# Mutating a minibinder against a single-stranded DNA-binding protein

Our target was a single-stranded DNA-binding protein from unclassified Caudoviricetes.

Target sequence: MNLNKIELIGRVCADPQVKTFDNGGKVCNLSIATNERAYKTSNGIEVQEKTDFHNVTFKGKLAEICGQYVTKGMELYVEGSLHYRRYTDSNNVERTISEIVVRSMQMGRKAGEGNQPPAGGYSGQQQPTQQMFTQNDDLPF

Starting binder: SSWRLEFLKAIEEALEAILKLLENRIEALKKSGGDPAAIEALEALRWRLLNFEIRVVQAIEEEEEAEGDDDEDEEEEEEEAEEEG

Computed backbone of the complex, before any changes:
Amino acid sequence: MNLNKIELIGRVCADPQVKTFDNGGKVCNLSIATNERAYKTSNGIEVQEKTDFHNVTFKGKLAEICGQYVTKGMELYVEGSLHYRRYTDSNNVERTISEIVVRSMQMGRKAGEGNQPPAGGYSGQQQPTQQMFTQNDDLPF
Amino acid sequence: SSWRLEFLKAIEEALEAILKLLENRIEALKKSGGDPAAIEALEALRWRLLNFEIRVVQAIEEEEEAEGDDDEDEEEEEEEAEEEG
Repeated sequence: MNLNKIELIGRVCADPQVKTFDNGGKVCNLSIATNERAYKTSNGIEVQEKTDFHNVTFKGKLAEICGQYVTKGMELYVEGSLHYRRYTDSNNVERTISEIVVRSMQMGRKAGEGNQPPAGGYSGQQQPTQQMFTQNDDLPF
Repeated sequence: SSWRLEFLKAIEEALEAILKLLENRIEALKKSGGDPAAIEALEALRWRLLNFEIRVVQAIEEEEEAEGDDDEDEEEEEEEAEEEG
């Protein structure tokens, strides 16, 4: 029995590029960024914000949908499996990269819809422009 | 192959057709300066239908894998109601 399942929600780093194989199959490669916010431990230690970038691959019909509808900055849910590829770079060094081969996705909001909550009047901005201290609606969870 | 696969493909084709009509309607309203609330409602519907089409595509791929005699050992043994008694 095997299980290989990855789920991510993140932001698309660049507009998708769809490639067509010789047999007519299609693939779309994306990078998705996930962000872990900064926090302070119970011991008072500050943990820095961390952003990870994930290589995500869509095949077949999902690649077509991705190419038609996915854009840079879009929030995207993906569900798939983790795979590793080896290749030799231009310096003859073998490299291993990971990729997530998608089986399902859901589209969220486009870039610029404001990922900040509209707290009483701060609507339409990319980020809060005023306070840097956190409020209870600054971080949903 | 199976009737389930043909049915799912018909649903997917219908969803694509509906999505194209919806996209055309949204663009027409934007170009003509239509009601912003109506445009927003149609865009929300479009996103829901698009996400539903994605689920249908996934179901088609699962049916194609099963007909291709792929492994089925990913099925979990969750005792849902597989026994009558």

Every structure and binding effect here came from computation, and none was measured.

## E23V

Looking at E23V, in the binder's first helix, the predicted binding verdict was neutral. Neither version had a reliable placement on the target, so we had no contacts to compare. The starting design remained the incumbent, our best so far.

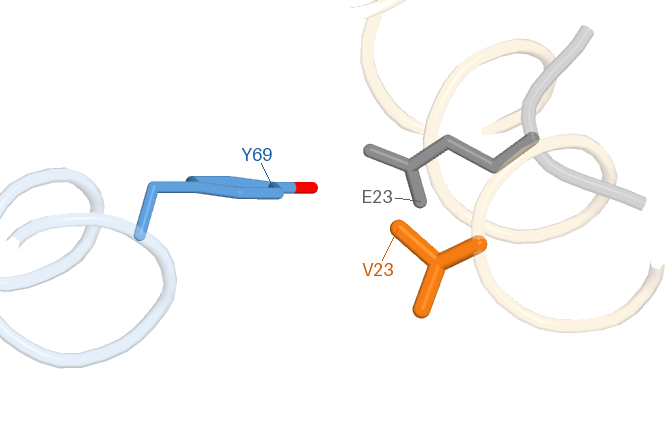
E23V near the target's Y69, with the old side chain in gray, the new one in orange and the target in blue. Throughout, dashed lines are the polar contacts of just the one model drawn; the discussion ignores those that don't recur across predictions.

## E61L

Predicted affinity for the E61L variant stayed about the same. Trading an acid for a hydrophobic group in the second helix still left the binding mode uncertain, and the mutation was dropped.

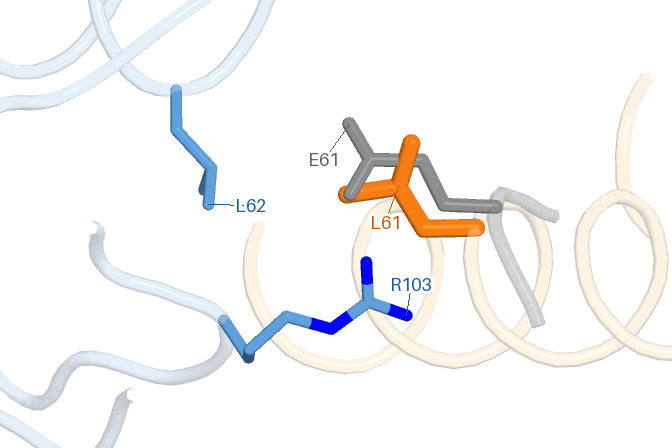
E61L near the target's L62 and R103, with the old binder overlaid on the new pose.

## E12M, E23W, L50G and I54R

All told, this variant, with two mutations in each helix, was predicted to bind more weakly. Glycine tends to destabilize helices, and arginine put a charge in place of a hydrophobic group, but without a trustworthy pose we could not assign blame. The incumbent stood.

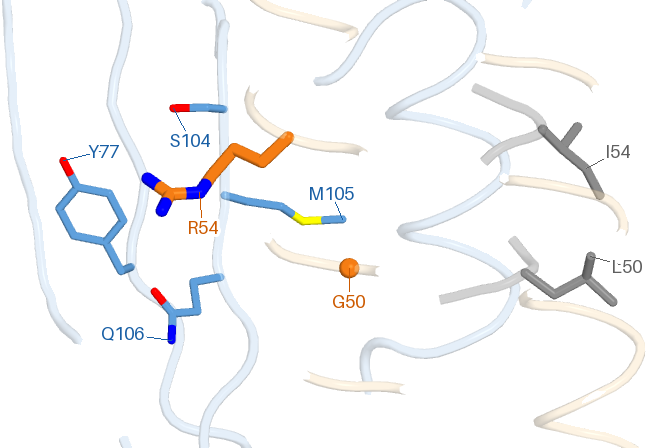
I54R and L50G near the target's Y77, S104, M105 and Q106, with the old binder overlaid on the new pose.

## L50V

The predicted affinity class for L50V was greatly improved. The binder now docked convincingly, with V50, in its second helix, nestled against the target's Y69 and M107. Valine is a carbon shorter than leucine and branches closer to the backbone, so it probably fitted where leucine was too long. This became the incumbent.

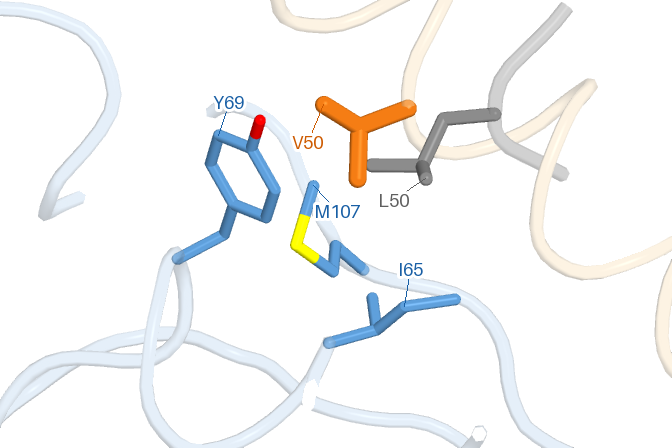
L50V beside the target's I65, Y69 and M107.

## E53F

The computed binding verdict with E53F in the binder was steady. Glutamate already leaned on the target's I65, and phenylalanine did likewise. As the pose shifted, the binder's V57 also reached that isoleucine, while its E12 lost a salt bridge to the target's K61. Gain and loss may have cancelled, and we stayed with E53.

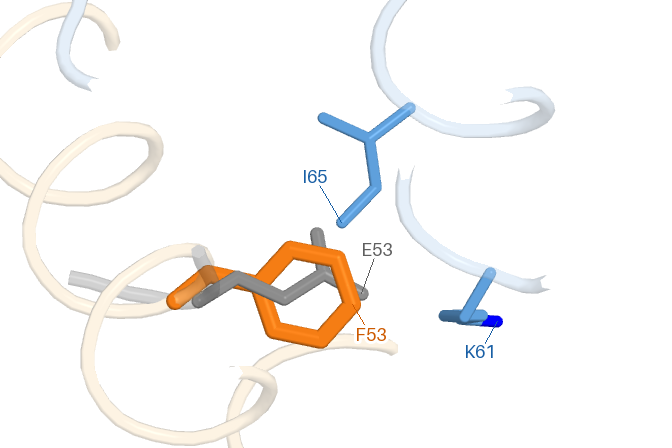
E53F beside the target's K61 and I65.

## Q58N

Looking at Q58N, the predicted verdict was unfavorable. Glutamine had rested against the target's S104, and the shorter asparagine kept that contact and added a hydrogen bond. But the binder moved, separating its R46 from the target's Y69 and breaking the salt bridge from its E65 to the target's R103. Those losses apparently outweighed the new bond, and the incumbent held.

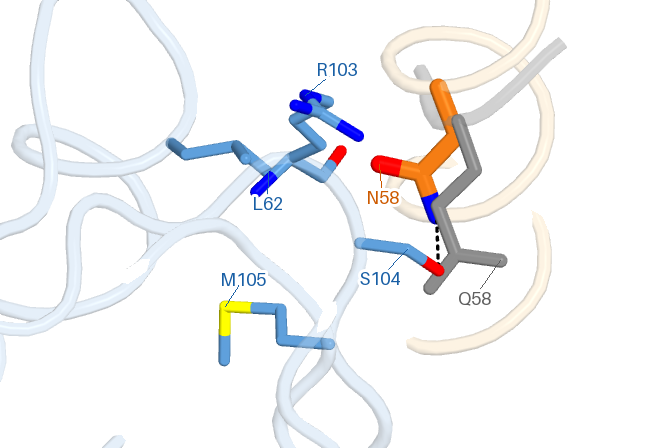
Q58N near the target's L62, R103, S104 and M105, with the old binder overlaid on the new pose.

## R55S

Predicted affinity for R55S was essentially unchanged. The arginine had only grazed the target's Q106, and serine made no lasting contact. Although the pose shifted, there was seemingly little to lose here. R55 stayed.

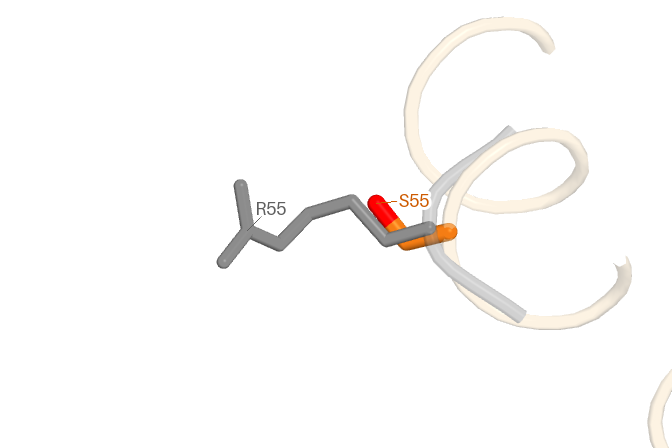
R55S, with the old binder overlaid on the new pose and no target residue near enough to draw.

## A44D

All told, the A44D variant was predicted to bind more strongly. Alanine, early in the second helix, had made no consistent contact, whereas aspartate brushed the target's R109. The binder repositioned, and its E43 gained a salt bridge to the target's K110. Acids suit such a basic stretch, though the benefit may have come through the repositioning. A44D joined the incumbent.

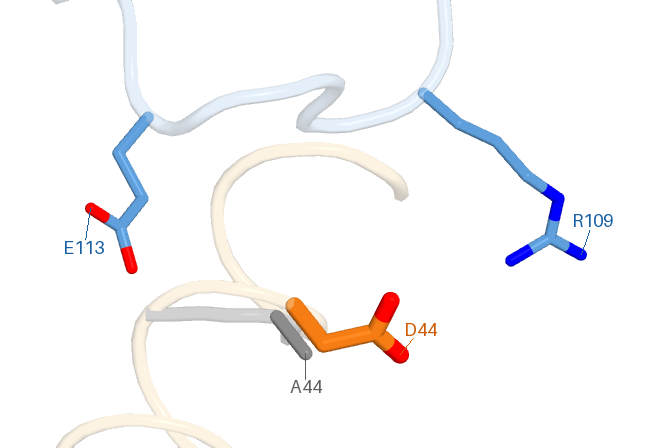
A44D with the target's R109 and E113.

## W47N, V50F, R55N and V57D

The predicted affinity class for this combination was severely compromised, and the binder no longer had a dependable pose. Consider what had been there. W47 had lain across the target's M107, G108 and R109, hydrogen bonding to the backbone of M107 and G108. V50 had met the target's Y69 and M107, and V57 its K61 and L62, while R55 was marginal.

Removing the indole, enlarging position 50 and charging a hydrophobic contact were all plausible causes, but this step could not separate them. We kept none.

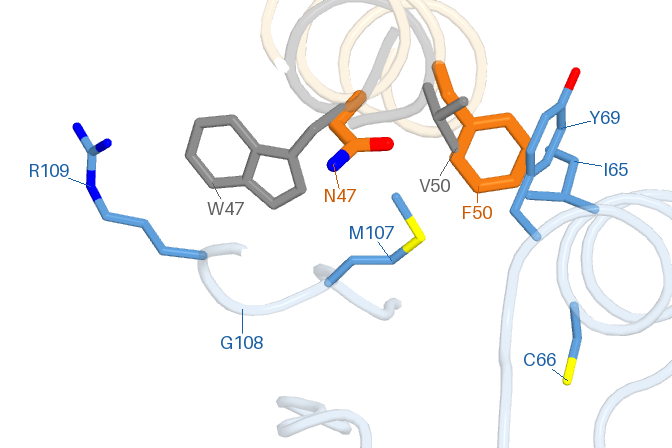
W47N and V50F near the target's I65, C66, Y69, M107, G108 and R109, with the variant overlaid on the earlier design's pose.

## N51L

With N51L in the binder, the modelled binding verdict worsened. Asparagine had touched the target's Q106 and M107 and hydrogen bonded to the M107 backbone. Leucine, having no polar group, kept only the packing against M107.

The pose shifted, and the binder's W47 lost its backbone hydrogen bonds too. W47 did reach the target's M74, the binder's I54 exchanged the target's L62 for M107, and the binder's E23 bonded to the target's Y69. These gains apparently could not replace the backbone bonds, so N51 stayed.

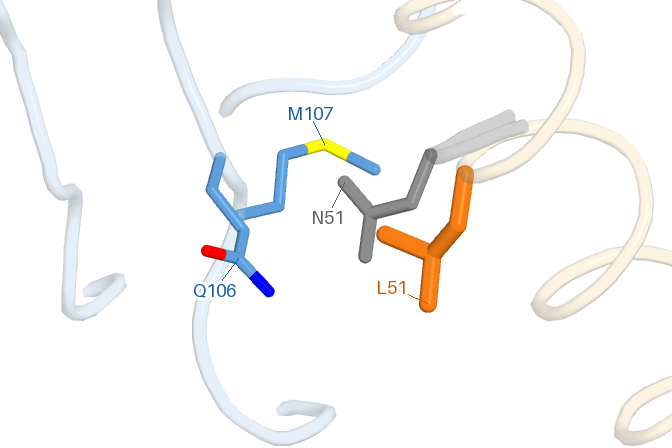
N51L beside the target's Q106 and M107.

## E23N

Looking at E23N, the predicted verdict was favorable. Glutamate had simply pressed against the target's Y69, whereas the shorter, neutral asparagine hydrogen bonded to it. A close approach between two acids, the binder's E16 and the target's E64, also disappeared. Either effect could have helped, and E23N was carried forward.

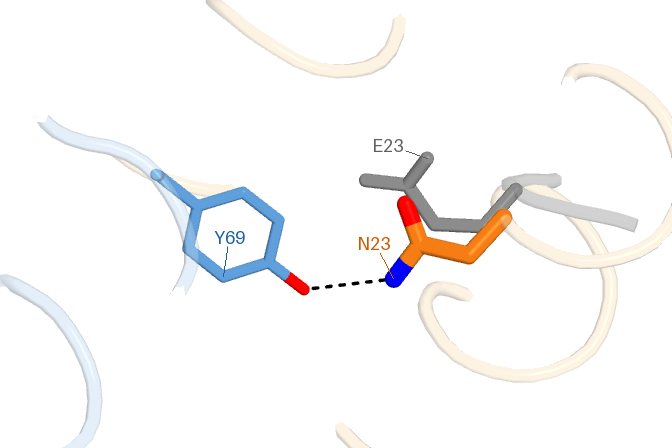
E23N beside the target's Y69.

## E13R

Predicted affinity for E13R stayed about level. Neither side chain at this first-helix position engaged the target consistently, which probably explained why reversing the charge mattered so little. The incumbent was unchanged.

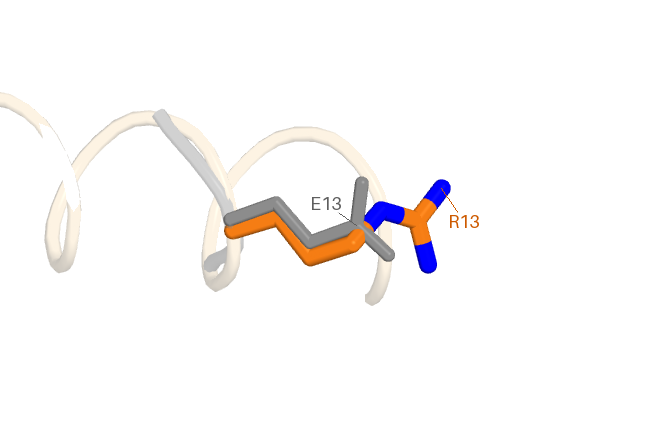
E13R, with no target residue near enough to draw.

## L22I, E40R, Q58I and E61N

All told, this variant was expected to bind the target more strongly. Binder positions 22 and 40 made no stable contact before or after. I58 still sat against the target's S104, without the hydrogen bond glutamine had been making in the incumbent. Position 61 swapped a glancing contact with the target's R103 for one with its L62, and the pose shifted.

The contacts did not explain the gain, and no single mutation could take credit. All four entered the incumbent.

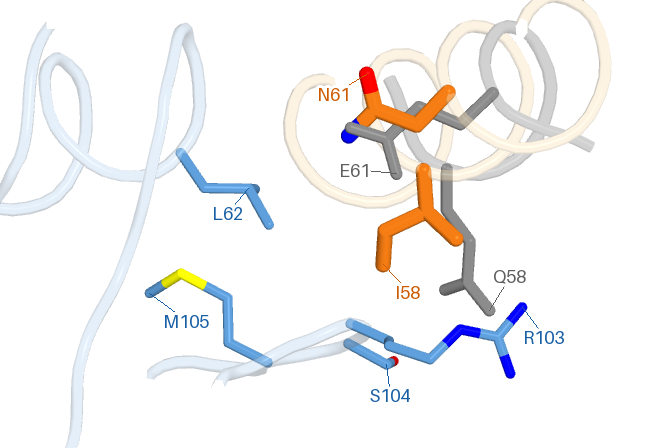
Q58I and E61N near the target's L62, R103, S104 and M105.

## E16Q

The predicted affinity class for E16Q was unaltered. Glutamate had formed a salt bridge with the target's K61, which neutral glutamine only skimmed in a shifted pose. The binder's E12 also paired with that lysine in the incumbent, perhaps making E16 dispensable. The mutation was not adopted.

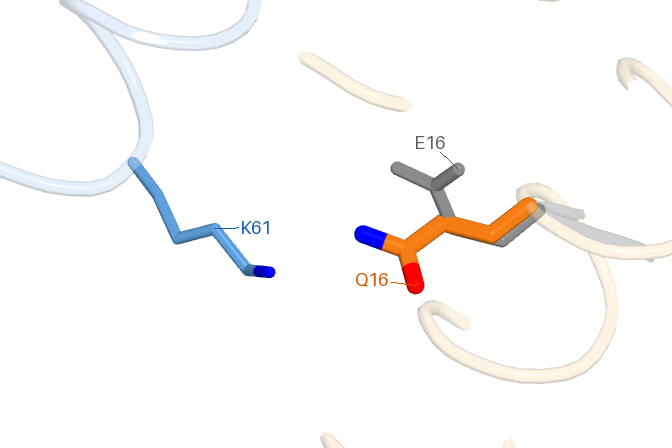
E16Q near the target's K61, with the old binder overlaid on the new pose.

## V50P, N51W, I54V and E65Q

With these mutations in the binder, the computed verdict worsened sharply. P50 kept the target's Y69 but lost M107, and proline also disrupts helices. W51 lay against the target's Q106, giving up M107 and its backbone hydrogen bond. V54 preserved isoleucine's contacts with the target's I65 and M105, while Q65 lost the salt bridge to its R103.

The binder moved, and its N23 and R46 left the target's Y69, as D44 lost what had become a salt bridge to the target's R109. New packing by the binder's E12 and V57 seemed poor compensation. With no single culprit isolated, we set all four aside.

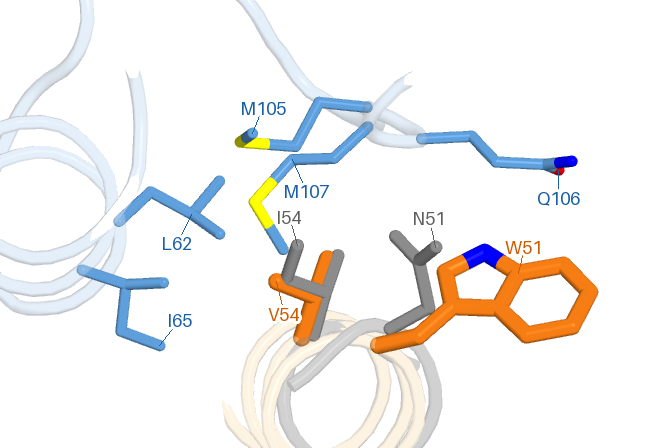
I54V and N51W near the target's L62, I65, M105, Q106 and M107.

## D44Q

Looking at D44Q, the predicted verdict was neutral. The pose shifted, and glutamine made no sustained contact in place of aspartate's salt bridge to the target's R109. That suggested the earlier gain over alanine did not depend on this ion pair, and a polar side chain might suffice. D44 remained.

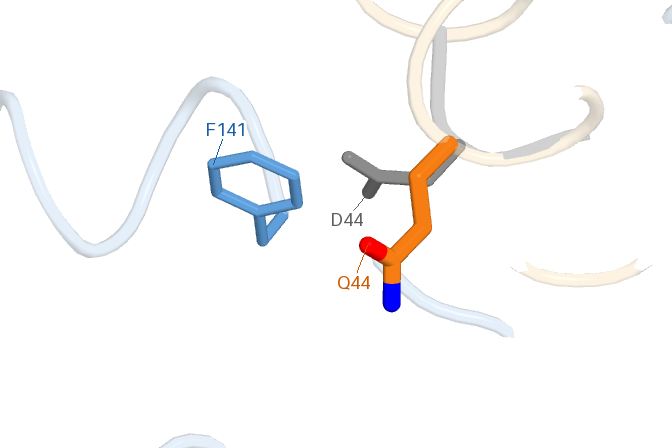
D44Q with the target's F141, the old binder overlaid on the new pose.

## R48L, V50S, N51K and E53R

Predicted affinity for this variant went down steeply. L48 removed a positive charge from beside the target's R109, a likely benefit. However, the small, polar S50 lost the target's M107, keeping only Y69, and K51 scarcely reached M107 and lacked the backbone bond. R53 kept the target's I65 and hydrogen bonded to its Q68, but brought positive charge near its K61.

In the shifted pose, the binder's N23 lost its bond to the target's Y69, D44 its bridge to R109, and W47 its bond to G108, despite some new packing elsewhere. A looser hold around the target's M107 may have contributed, though the mutations could not be judged separately. The incumbent stayed.

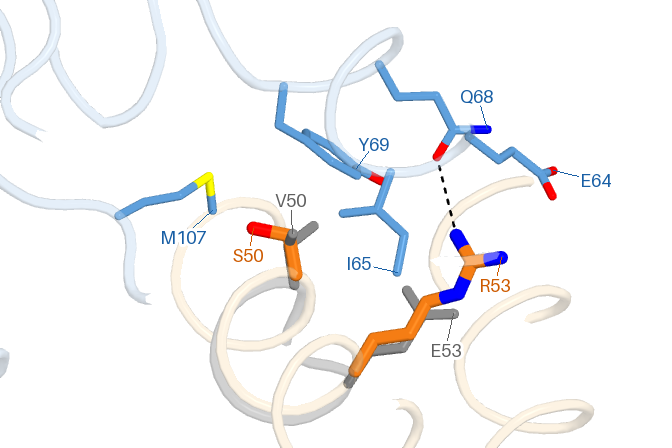
E53R and V50S near the target's E64, I65, Q68, Y69 and M107, with the old binder overlaid on the new pose.

## What the target wanted

The best design carried L22I, E23N, E40R, A44D, L50V, Q58I and E61N. It had a confidently modelled interface and was predicted to bind far better than the start.

Final binder: SSWRLEFLKAIEEALEAILKLINNRIEALKKSGGDPAAIRALEDLRWRLVNFEIRVVIAINEEEEAEGDDDEDEEEEEEEAEEEG

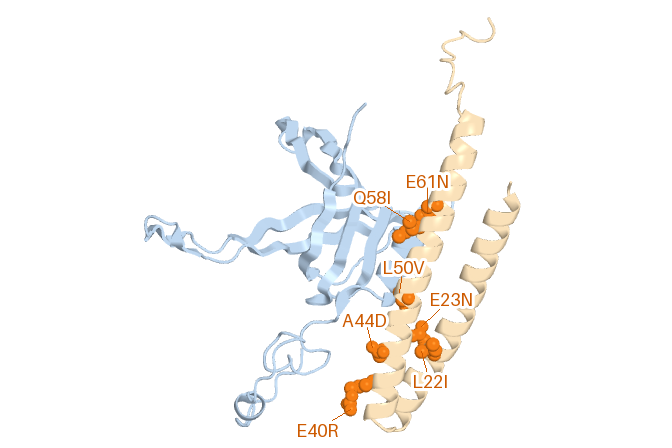
The final complex, with the target in pale blue, the binder in pale orange and side chains differing from the start as orange spheres.

The predictions favored a compact hydrophobic side chain at binder position 50, with valine against the target's Y69 and M107. The binder's I54 extended that nonpolar face over the target's I65 and M105, V57 over K61 and L62, and I58 over S104. Beside it, the binder's W47 and N51 hydrogen bonded to the backbone of the target's M107–G108 strand segment, suggesting a need for well-placed polar groups. W47, I54 and V57, though, were never mutated alone.

At the rim, the predictions preferred asparagine at binder position 23, bonding to the target's Y69, and a polar residue over alanine at 44. Binder acids faced the target's K61, R103 and R109, although the salt bridges from E16 and D44 each appeared expendable.

The predictions argued against leucine at binder position 50 or 51 and asparagine at 58, and every combination that replaced V50 fared far worse. Above all, they discouraged buying a new contact at the cost of the hold around the target's Y69 and M107.